The target is the small ribosomal subunit protein bS20 from Termititenax, and the binder is a nanobody.

Target sequence: MANIKSAKKRIKTTERNSLRNKATRSEVKTLRKQAETALQKNTEGRDALLQKYLARVDSAVSKGVFHRNKAARLKSQILTKVKKTAKK
Starting nanobody, numbered sequentially along the chain: EVQLVESGGGTVQPGGSLRLSCEVSGTDFDISLMGWDRQAPGKQRELVATIGSEGYTNYADSVKGRFAISRDKDKNTVYLEMNNLKPEDTAVYYCDVVYRLRRTGAIKVSWGQGTQVTVSS

This is the structural model for those sequences.
């Protein structure tokens, strides 16, 4: 018979991790939109937003929210946009 | 500030191969993305290939399976191996780098002067 206290602890830990992961994914999505907008408009503070986004993507890997391959793809995508915007 | 030195362009017959090289030099920067663009006469510049600091590669559909991008992290050098070259690959090829200045955190882009690749009989 499984330990009921151990099962309850795992359920609470899983719920906390799920909420943290959702918050991390949402924050990354918000920062990406902010960085993309700043690139298009070439607004002051663009580089700071880009650095914040890139750092948050790395943090998501450290937290186990993203696989490293997803992080590499996301970084490649935004950095390619940086290059294309500079050509305009 | 960074400097890019390109090499490896030339003239080859259809089906031939070339290897482009680009060495990036300078102080107090971290490379975030390296790549190659090309521009044929009368056409817009197009992305050919990119490689990230983690090794993630991306290619234009027109060159997938024929071109391979790679880097030597120790030398800050990027390569483009071009195989089975076609006349439509004729263009000026530009090395590029997206990098971050360590002192200020600024994100910058630099390009090489370009190297001509000509594929003709």
């Amino acid at each position: 018979m499984a330990n009921i206290k151990s099962a309850k602890k795992r359920i609470k830990t899983t719920e906390r991790n799920s909420l943290r992961n959702k918050a991390t994914r949402s924050e990354v999505k918000t920062l990406r939109k902010q960085a993309e907008t700043a690139l298009q408009k070439n607004t002051e503070g663009r580089d700071a937003l880009l650095q914040k986004y890139l750092a948050r993507v790395d943090s998501a890997v450290s937290k186990g929210v993203f696989h490293r391959n997803k992080a590499a793809r996301l970084k490649s995508q935004i950095l390619t946009k940086v290059k294309k915007t500079a050509k305009k | 500030e960074v400097q890019l030195v390109e090499s490896g362009g030339g003239t080859v017959q259809p089906g031939g191969s070339l290897r482009l090289s680009c060495e990036v030099s300078g102080t107090d920067f971290d490379i975030s993305l390296m790549g190659w663009d090309r521009q044929a006469p009368g056409k817009q510049r197009e992305l050919v290939a990119t490689i990230g600091s983690e090794g993630y590669t991306n290619y234009a559909d027109s060159v997938k399976g024929r071109f391979a991008i790679s880097r030597d992290k120790d030398k800050n050098t990027v390569y483009l191996e071009m195989n089975n070259l076609k006349p439509e690959d004729t263009a000026v090829y530009y090395c590029d780098v997206v990098y971050r200045l360590r002192r200020t955190g600024a994100i910058k882009v630099s390009w090489g002067q370009g190297t001509q690749v000509t594929v003709s009989s």

The structures and binding effects described here are all computed predictions; none were measured.

The first mutant carried one substitution, glycine 52 to leucine, in CDR2. Gly52 had no lasting contact with the target, although its neighbors Glu54 and Tyr56 both did. The substitution was predicted to boost binding, and the mutant became the current lead. Leu52 now lay against the target's Ala72, Lys75 and Ser76. The likely reason is that a nonpolar side chain covered a patch of helix that glycine, having no side chain, had left open.

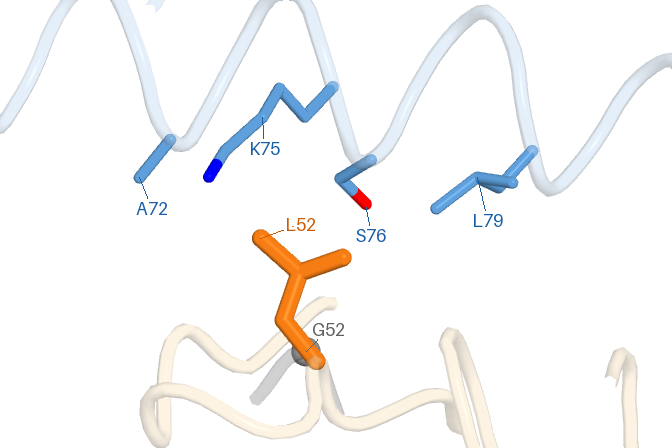
Glycine 52 to leucine, with the old side chain in gray, the new one in orange and the target's Ala72, Lys75, Ser76 and Leu79 in blue. Here and below, any dashes link polar atoms that lie close in one sampled model; the text follows the consensus of the predictions, so the two can differ.

The next mutant combined leucine 33 to asparagine (CDR1), leucine 52 to lysine (CDR2) and isoleucine 107 to asparagine (CDR3). In the current lead, Leu33 rested on the target's Leu79, and Leu52 covered Ala72, Lys75 and Ser76. Ile107 sat against Asp47, Leu50 and Gln51, and its backbone hydrogen-bonded to Arg46 and Asp47. Together the three substitutions were predicted to diminish binding severely, so the lead stayed in place. The model found no trustworthy placement for this mutant, which leaves no new contacts to interpret. One plausible cause is that three nonpolar side chains were exchanged for polar or charged ones at once, but the shares of the three cannot be separated.

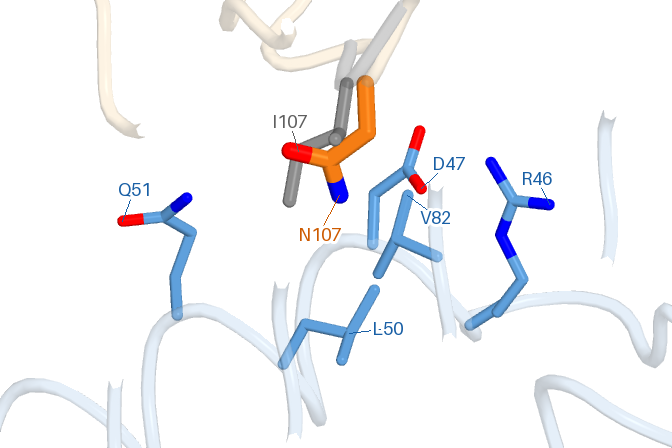
Isoleucine 107 to asparagine, laid onto the earlier design's pose, with the target's Arg46, Asp47, Leu50, Gln51 and Val82.

Three substitutions came together in the following mutant: leucine 52 to histidine and tyrosine 56 to leucine in CDR2, and valine 109 to tryptophan in CDR3. Leu52 made the contacts already described. Tyr56 lay across the target's Ala72, Arg73 and Ser76, while Val109 touched Val82, Lys83 and Ala86. Binding was again predicted to be greatly diminished, and the current lead was kept. Here too the predicted placement could not be relied on, so the contacts do not show which substitution did the harm.

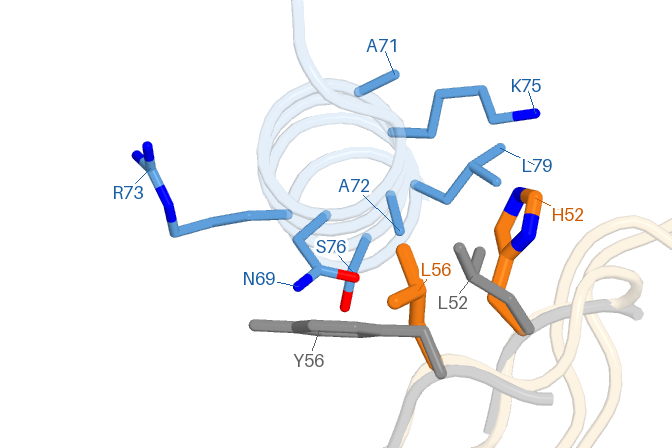
Tyrosine 56 to leucine and leucine 52 to histidine, laid onto the earlier design's pose, with the target's Asn69, Ala71, Ala72, Arg73, Lys75, Ser76 and Leu79.

Glutamate 54 to aspartate, valine 98 to threonine and alanine 106 to proline made up the next mutant. Glu54, in CDR2, formed a salt bridge with the target's Lys75, though it also sat near the like-charged Asp58. In CDR3, Val98 made slight contact with Leu79, Val82 and Lys83, and Ala106 grazed Asp47. The prediction was a large loss of binding, and the lead did not change. Asp54 no longer paired with Lys75 and made only a faint contact with Ala72. Thr98 kept just a light touch on Leu79. Pro106 settled against Asp47, but neighboring Ile107 lost its backbone hydrogen bonds to Arg46 and Asp47. Gly105 gained a backbone hydrogen bond to Gln51, and the binder's Arg45 moved against Lys87, a residue of the same charge. Aspartate is shorter than glutamate, which may explain the lost salt bridge, but the overall drop belongs to the group.

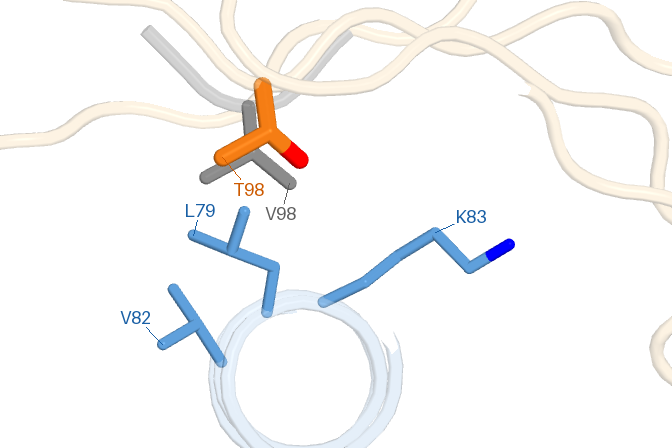
Valine 98 to threonine, with the target's Leu79, Val82 and Lys83.

Two CDR1 substitutions, serine 32 to leucine and leucine 33 to methionine, were then joined by arginine 100 to leucine in CDR3. Ser32 and Leu33 both met the target's Leu79, and Arg100 lay along Gln51. This mutant was predicted to boost binding and replaced the current lead. All three new side chains stayed on the same target residues as the old ones. Gly105 now gave a backbone hydrogen bond to Gln51, while Ile107 moved off that residue. A larger nonpolar side chain at position 32 probably suits Leu79 better than serine did, although no mutant tested the three changes separately.

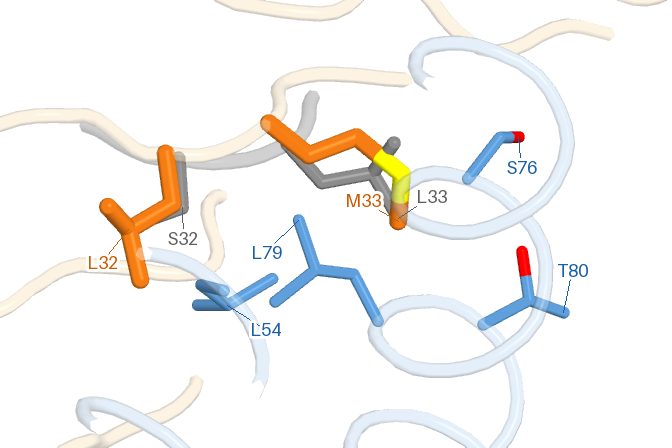
Leucine 33 to methionine and serine 32 to leucine, with the target's Leu54, Ser76, Leu79 and Thr80.

Position 52 was next changed alone, leucine to aspartate. Leu52 still covered the target's Ala72, Lys75 and Ser76 in the new lead. The substitution was predicted to diminish binding, and the lead was retained. Asp52 kept only a slight contact with Ala72, and nearby Glu54 lost its salt bridge with Lys75. A small, charged side chain presumably could not replace leucine's nonpolar cover, and despite its negative charge it formed no salt bridge of its own with Lys75.

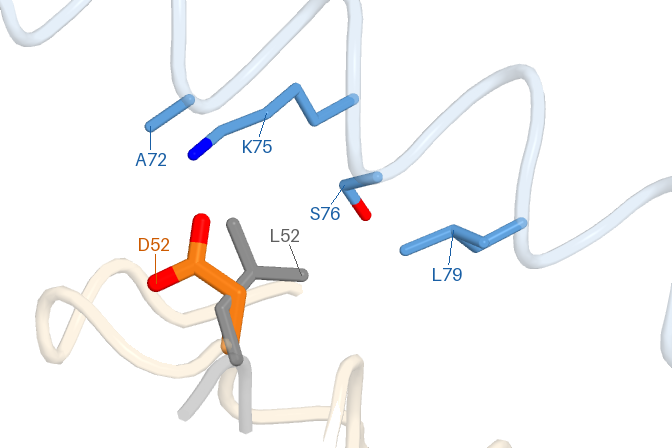
Leucine 52 to aspartate, with the target's Ala72, Lys75, Ser76 and Leu79.

In CDR3, glycine 105 to leucine was tried by itself. Gly105 held the target's Gln51 through a backbone hydrogen bond. Predicted binding was essentially unchanged, so the current lead stood. Leu105 made the same backbone hydrogen bond and no other notable contact. Since the backbone makes this bond, the side chain probably mattered little.

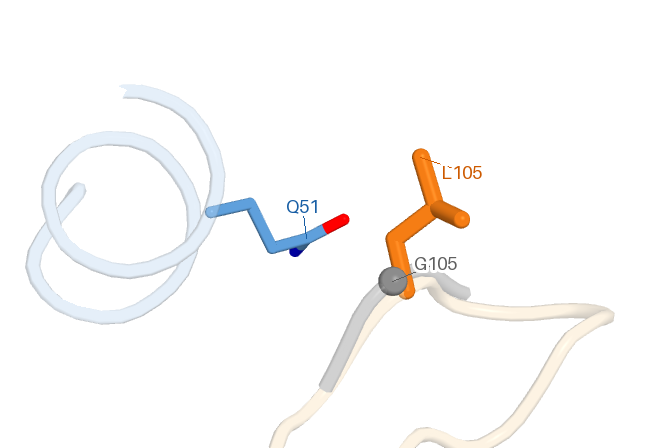
Glycine 105 to leucine, with the target's Gln51.

The neighboring residue followed, with alanine 106 to leucine as the only substitution. Ala106 had just a light contact with the target's Asp47. This mutant was predicted to bind about as well as the current lead, which was not replaced. Leu106 touched Asp47 as lightly as alanine had, so the added nonpolar bulk apparently found no new surface to cover.

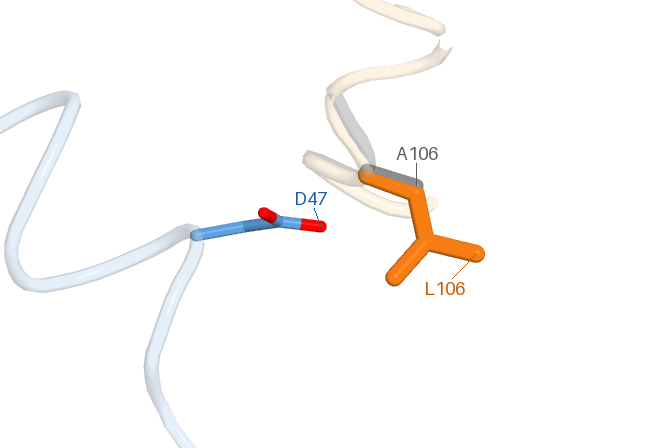
Alanine 106 to leucine, with the target's Asp47.

Another single substitution returned to position 105, this time glycine to histidine. As before, the starting contact was the backbone hydrogen bond to the target's Gln51. No meaningful change in binding was predicted, and the lead remained. His105 preserved the backbone bond, and its polar ring added no recorded contact, in keeping with a position where the side chain has little influence.

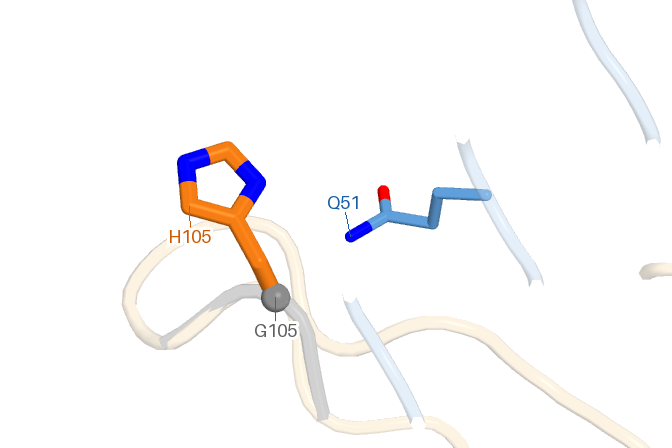
Glycine 105 to histidine, with the target's Gln51.

The next mutant brought together threonine 50 to glutamine, leucine 52 to histidine and valine 98 to methionine. Thr50 only brushed the target's Ser76 and Lys83, and Val98 was similarly light on Leu79, Val82 and Lys83. Leu52 had its full set of contacts with Ala72, Lys75 and Ser76. Binding was predicted to be diminished by a wide margin, and the current lead was kept. Yet Gln50 gained a hydrogen bond to Ser76, and Met98 lay more firmly on Leu79, Val82 and Lys83. On the other side, His52 lost Ala72, Tyr56 exchanged Arg73 and Ser76 for Arg68, and Val109 left Val82. Histidine's greater polarity may suit the Ala72 patch poorly, but the contacts do not fully account for so large a drop.

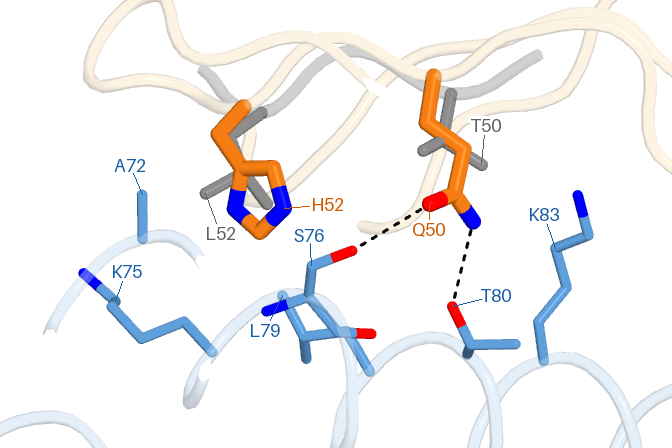
Leucine 52 to histidine and threonine 50 to glutamine, with the target's Ala72, Lys75, Ser76, Leu79, Thr80 and Lys83.

Leucine 32 to serine, methionine 33 to histidine and tyrosine 56 to asparagine were combined next. Leu32 and Met33 both rested on the target's Leu79, and Tyr56 spanned Ala72, Arg73 and Ser76. The trio was predicted to diminish binding heavily, leaving the lead as it was. Ser32 had no lasting contact, whereas His33 stayed on Leu79. Asn56 held only Ala72, and Leu52 lost Ser76. A plausible reading is that smaller, more polar side chains gave up nonpolar cover, with no way to divide the loss among them.

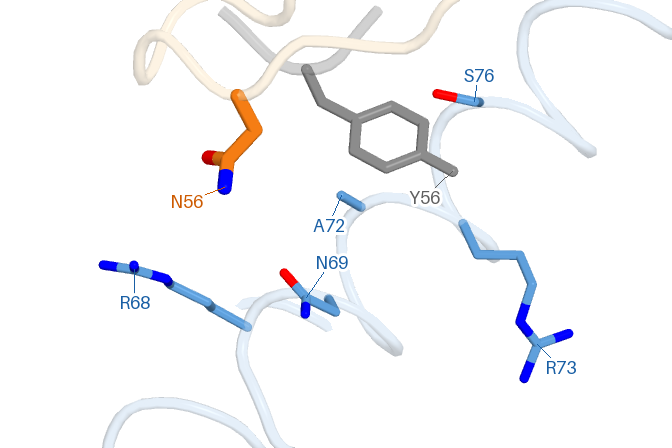
Tyrosine 56 to asparagine, with the target's Arg68, Asn69, Ala72, Arg73 and Ser76.

Leucine 100 to tyrosine was a lone substitution in CDR3, where Leu100 lay against the target's Gln51. It was predicted to leave binding much the same, and the current lead held. Tyr100 kept that contact and added a hydrogen bond to Gln51. Tyrosine can offer both an aromatic ring and a polar group, but here the extra bond brought no predicted gain.

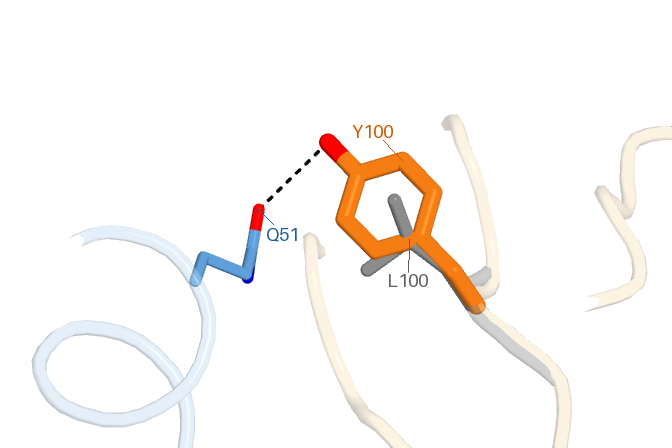
Leucine 100 to tyrosine, with the target's Gln51.

Position 100 changed again, leucine to isoleucine, alongside leucine 52 to tyrosine and tyrosine 56 to leucine. Leu100 touched the target's Gln51, Leu52 covered Ala72, Lys75 and Ser76, and Tyr56 lay over Ala72, Arg73 and Ser76. A large loss of binding was predicted, and the lead was not displaced. Tyr52 nevertheless kept all of leucine's contacts, reached Leu79, and hydrogen-bonded to Ser76 and to the backbone of Ala72 and Ser76. Ile100 remained on Gln51. Leu56 met Arg68 and Ala72 but lost Arg73 and Ser76. Losing the aromatic ring at position 56 may have contributed, though the contacts alone do not explain the size of the fall.

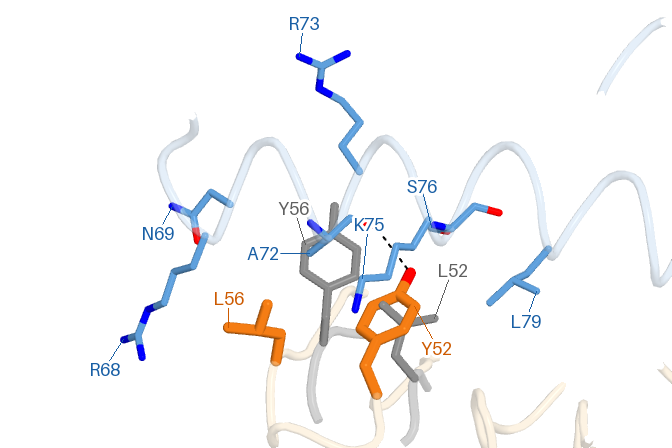
Leucine 52 to tyrosine and tyrosine 56 to leucine, with the target's Arg68, Asn69, Ala72, Arg73, Lys75, Ser76 and Leu79.

Alanine 106 to asparagine was then tested alone, starting from the same faint contact with the target's Asp47. Predicted binding did not shift noticeably, and the current lead remained. Asn106 touched Asp47 just as weakly, and the binder's Trp111 lost its contact with Lys83. A polar side chain seems to have been tolerated here because so little depended on the position.

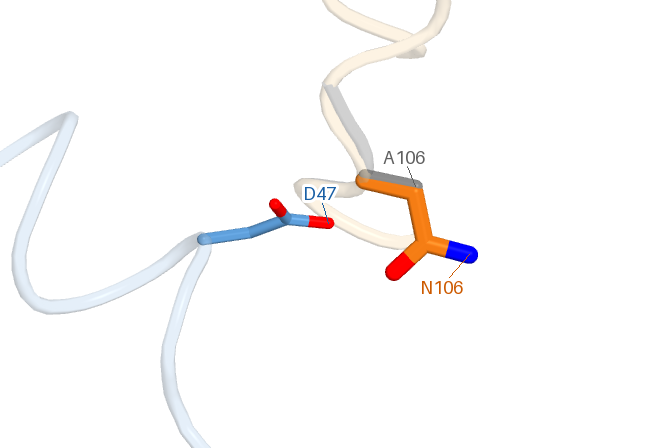
Alanine 106 to asparagine, with the target's Asp47.

Leucine 32 to serine returned in a mutant with methionine 33 to phenylalanine and leucine 101 to serine. Leu32 and Met33 met the target's Leu79, while Leu101 had no lasting contact. The combination was predicted to diminish binding, and the lead was kept. Ser32 retained only a weak touch on Leu79, and Ser101 still made no contact. Phe33 reached Ser76, Leu79 and Thr80. The small, polar serine at position 32 may have cost more than the larger aromatic ring returned, but the mutant does not isolate either effect.

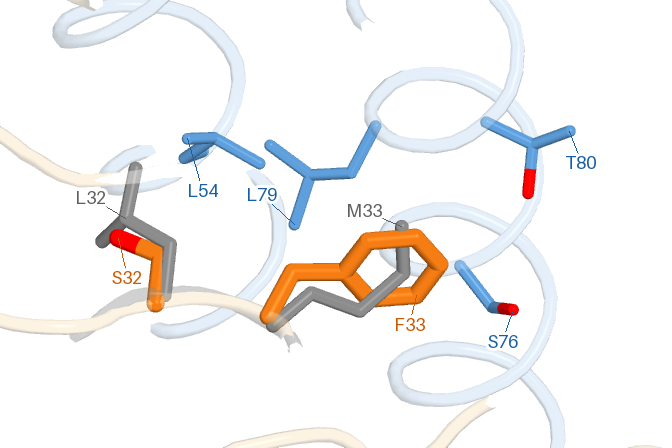
Methionine 33 to phenylalanine and leucine 32 to serine, with the target's Leu54, Ser76, Leu79 and Thr80.

Three CDR2 substitutions followed: threonine 50 to leucine, leucine 52 to serine and tyrosine 56 to histidine. Thr50 had light contact with the target's Ser76 and Lys83, Leu52 covered Ala72, Lys75 and Ser76, and Tyr56 held Ala72, Arg73 and Ser76. This mutant, too, was predicted to diminish binding, so the current lead was unchanged. Leu50 was no more than lightly placed on Ser76 and Thr80. Ser52 made weak contact with Ala72 and Ser76, and His56 kept Ala72 alone. The likeliest reason is the smaller cover offered by serine and histidine, with their shares unresolved.

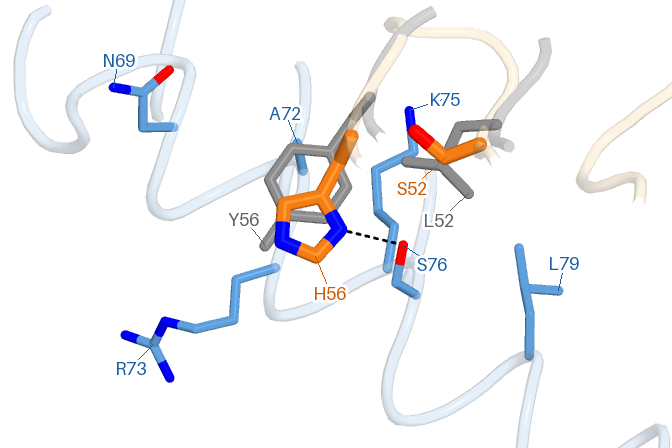
Tyrosine 56 to histidine and leucine 52 to serine, with the target's Asn69, Ala72, Arg73, Lys75, Ser76 and Leu79.

Tyrosine 56 to histidine appeared again, now with leucine 52 to phenylalanine and isoleucine 107 to leucine. Tyr56 and Leu52 had the contacts just given. Ile107 lay on the target's Asp47 and Leu50 and gave a backbone hydrogen bond to Asp47. The prediction was a severe loss of binding, and the lead stood. Phe52 shifted to Lys75, Ser76 and Leu79, leaving Ala72, and His56 touched only Ala72. Leu107 kept its contacts and backbone bond and added Val82, while Met33 and Val98 both gained Lys83. The smaller, more polar ring at position 56 may have been part of the problem, but these contacts do not explain why the loss was so great.

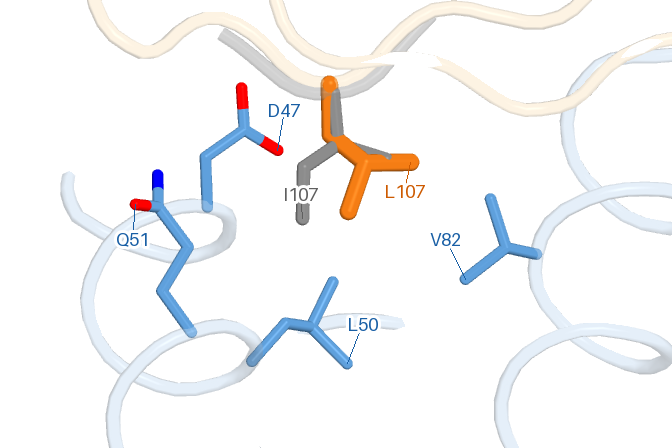
Isoleucine 107 to leucine, with the target's Asp47, Leu50, Gln51 and Val82.

Another triple mutant paired leucine 32 to tyrosine and tyrosine 56 to glutamate with valine 109 to glutamine. Leu32 sat on the target's Leu79, Tyr56 on Ala72, Arg73 and Ser76, and Val109 on Val82, Lys83 and Ala86. Binding was predicted to be diminished, and the current lead was retained. Tyr32 held Leu79 and added Leu54. Glu56 kept only Ala72, without a salt bridge to Arg73, and Gln109 kept only Lys83. Val98 gained Val82, while Leu52 lost Ser76. Replacing an aromatic ring with a charged side chain at position 56 probably reduced cover, although the other two changes may also have mattered.

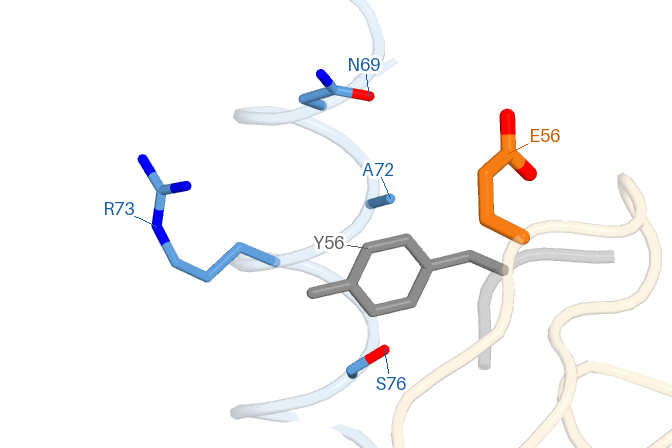
Tyrosine 56 to glutamate, with the target's Asn69, Ala72, Arg73 and Ser76.

Valine 109 to threonine was made on its own, from the same contacts with the target's Val82, Lys83 and Ala86. The predicted effect on binding was negligible, and the lead was not replaced. Thr109 held on to Lys83 but lost Val82 and Ala86. Threonine is close to valine in size, which may be why its added polarity was tolerated.

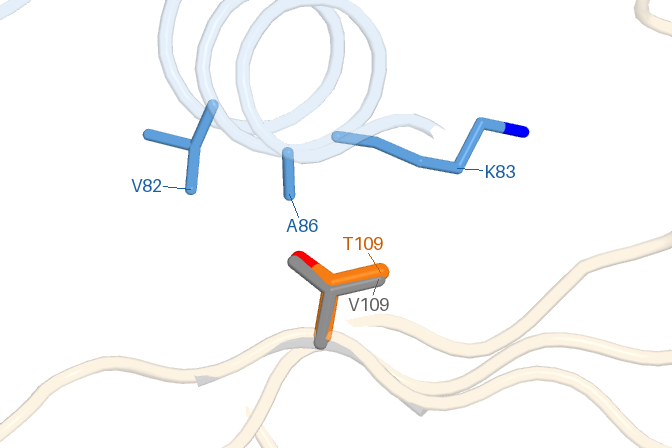
Valine 109 to threonine, with the target's Val82, Lys83 and Ala86.

The best design overall was therefore the mutant with leucine 32, methionine 33 and leucine 100, built on the earlier glycine 52 to leucine substitution. Its predicted binding was far stronger than that of the starting nanobody.

Final nanobody sequence: EVQLVESGGGTVQPGGSLRLSCEVSGTDFDILMMGWDRQAPGKQRELVATILSEGYTNYADSVKGRFAISRDKDKNTVYLEMNNLKPEDTAVYYCDVVYLLRRTGAIKVSWGQGTQVTVSS

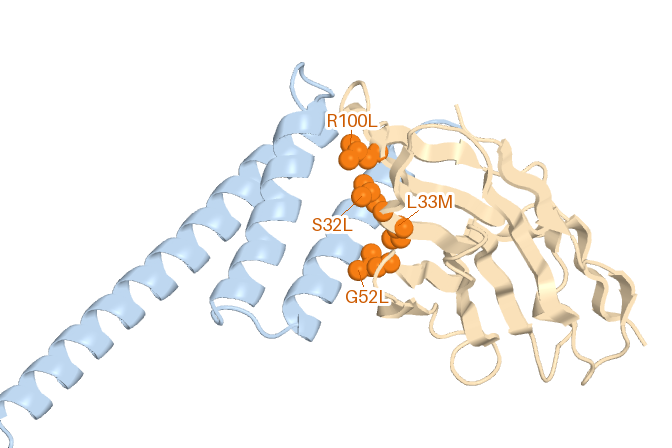
The whole final complex, with the target in pale blue, the binder in pale orange and the side chains that differ from the start as orange spheres.

For this target, the predictions favor a nanobody that lays nonpolar side chains along the helix bearing Ala72, Ser76 and Leu79 and places acidic ones near its lysines. The clearest evidence is at binder position 52, where leucine was favored over glycine and over aspartate in single-substitution mutants. Histidine, lysine, serine, tyrosine and phenylalanine there appeared only in weaker combinations, so their own effects remain uncertain. Tyrosine is the safest choice at position 56, since every mutant that replaced it was predicted to bind less well, though never with that change alone. Leucine at 32 and methionine at 33 suit Leu79, but their gain arrived together with leucine 100.

Ile107 combines nonpolar contact with a backbone hydrogen bond to Asp47 and is best kept, although both of its replacements came in groups. Glu54 pairs with Lys75, and shortening it to aspartate coincided with a large loss. Asp37 and Asp96 both form salt bridges with Lys83; neither was varied, so keeping them rests on opposite charges alone. Positions 105 and 106 tolerated the single changes tried, as did position 100 with tyrosine and 109 with threonine, which makes them places for adjustment rather than likely sources of gain. What the predictions advise against is small, polar or charged replacements at position 52 or 56, and judging a design by its number of contacts, because several mutants gained contacts and were still predicted to bind much less well.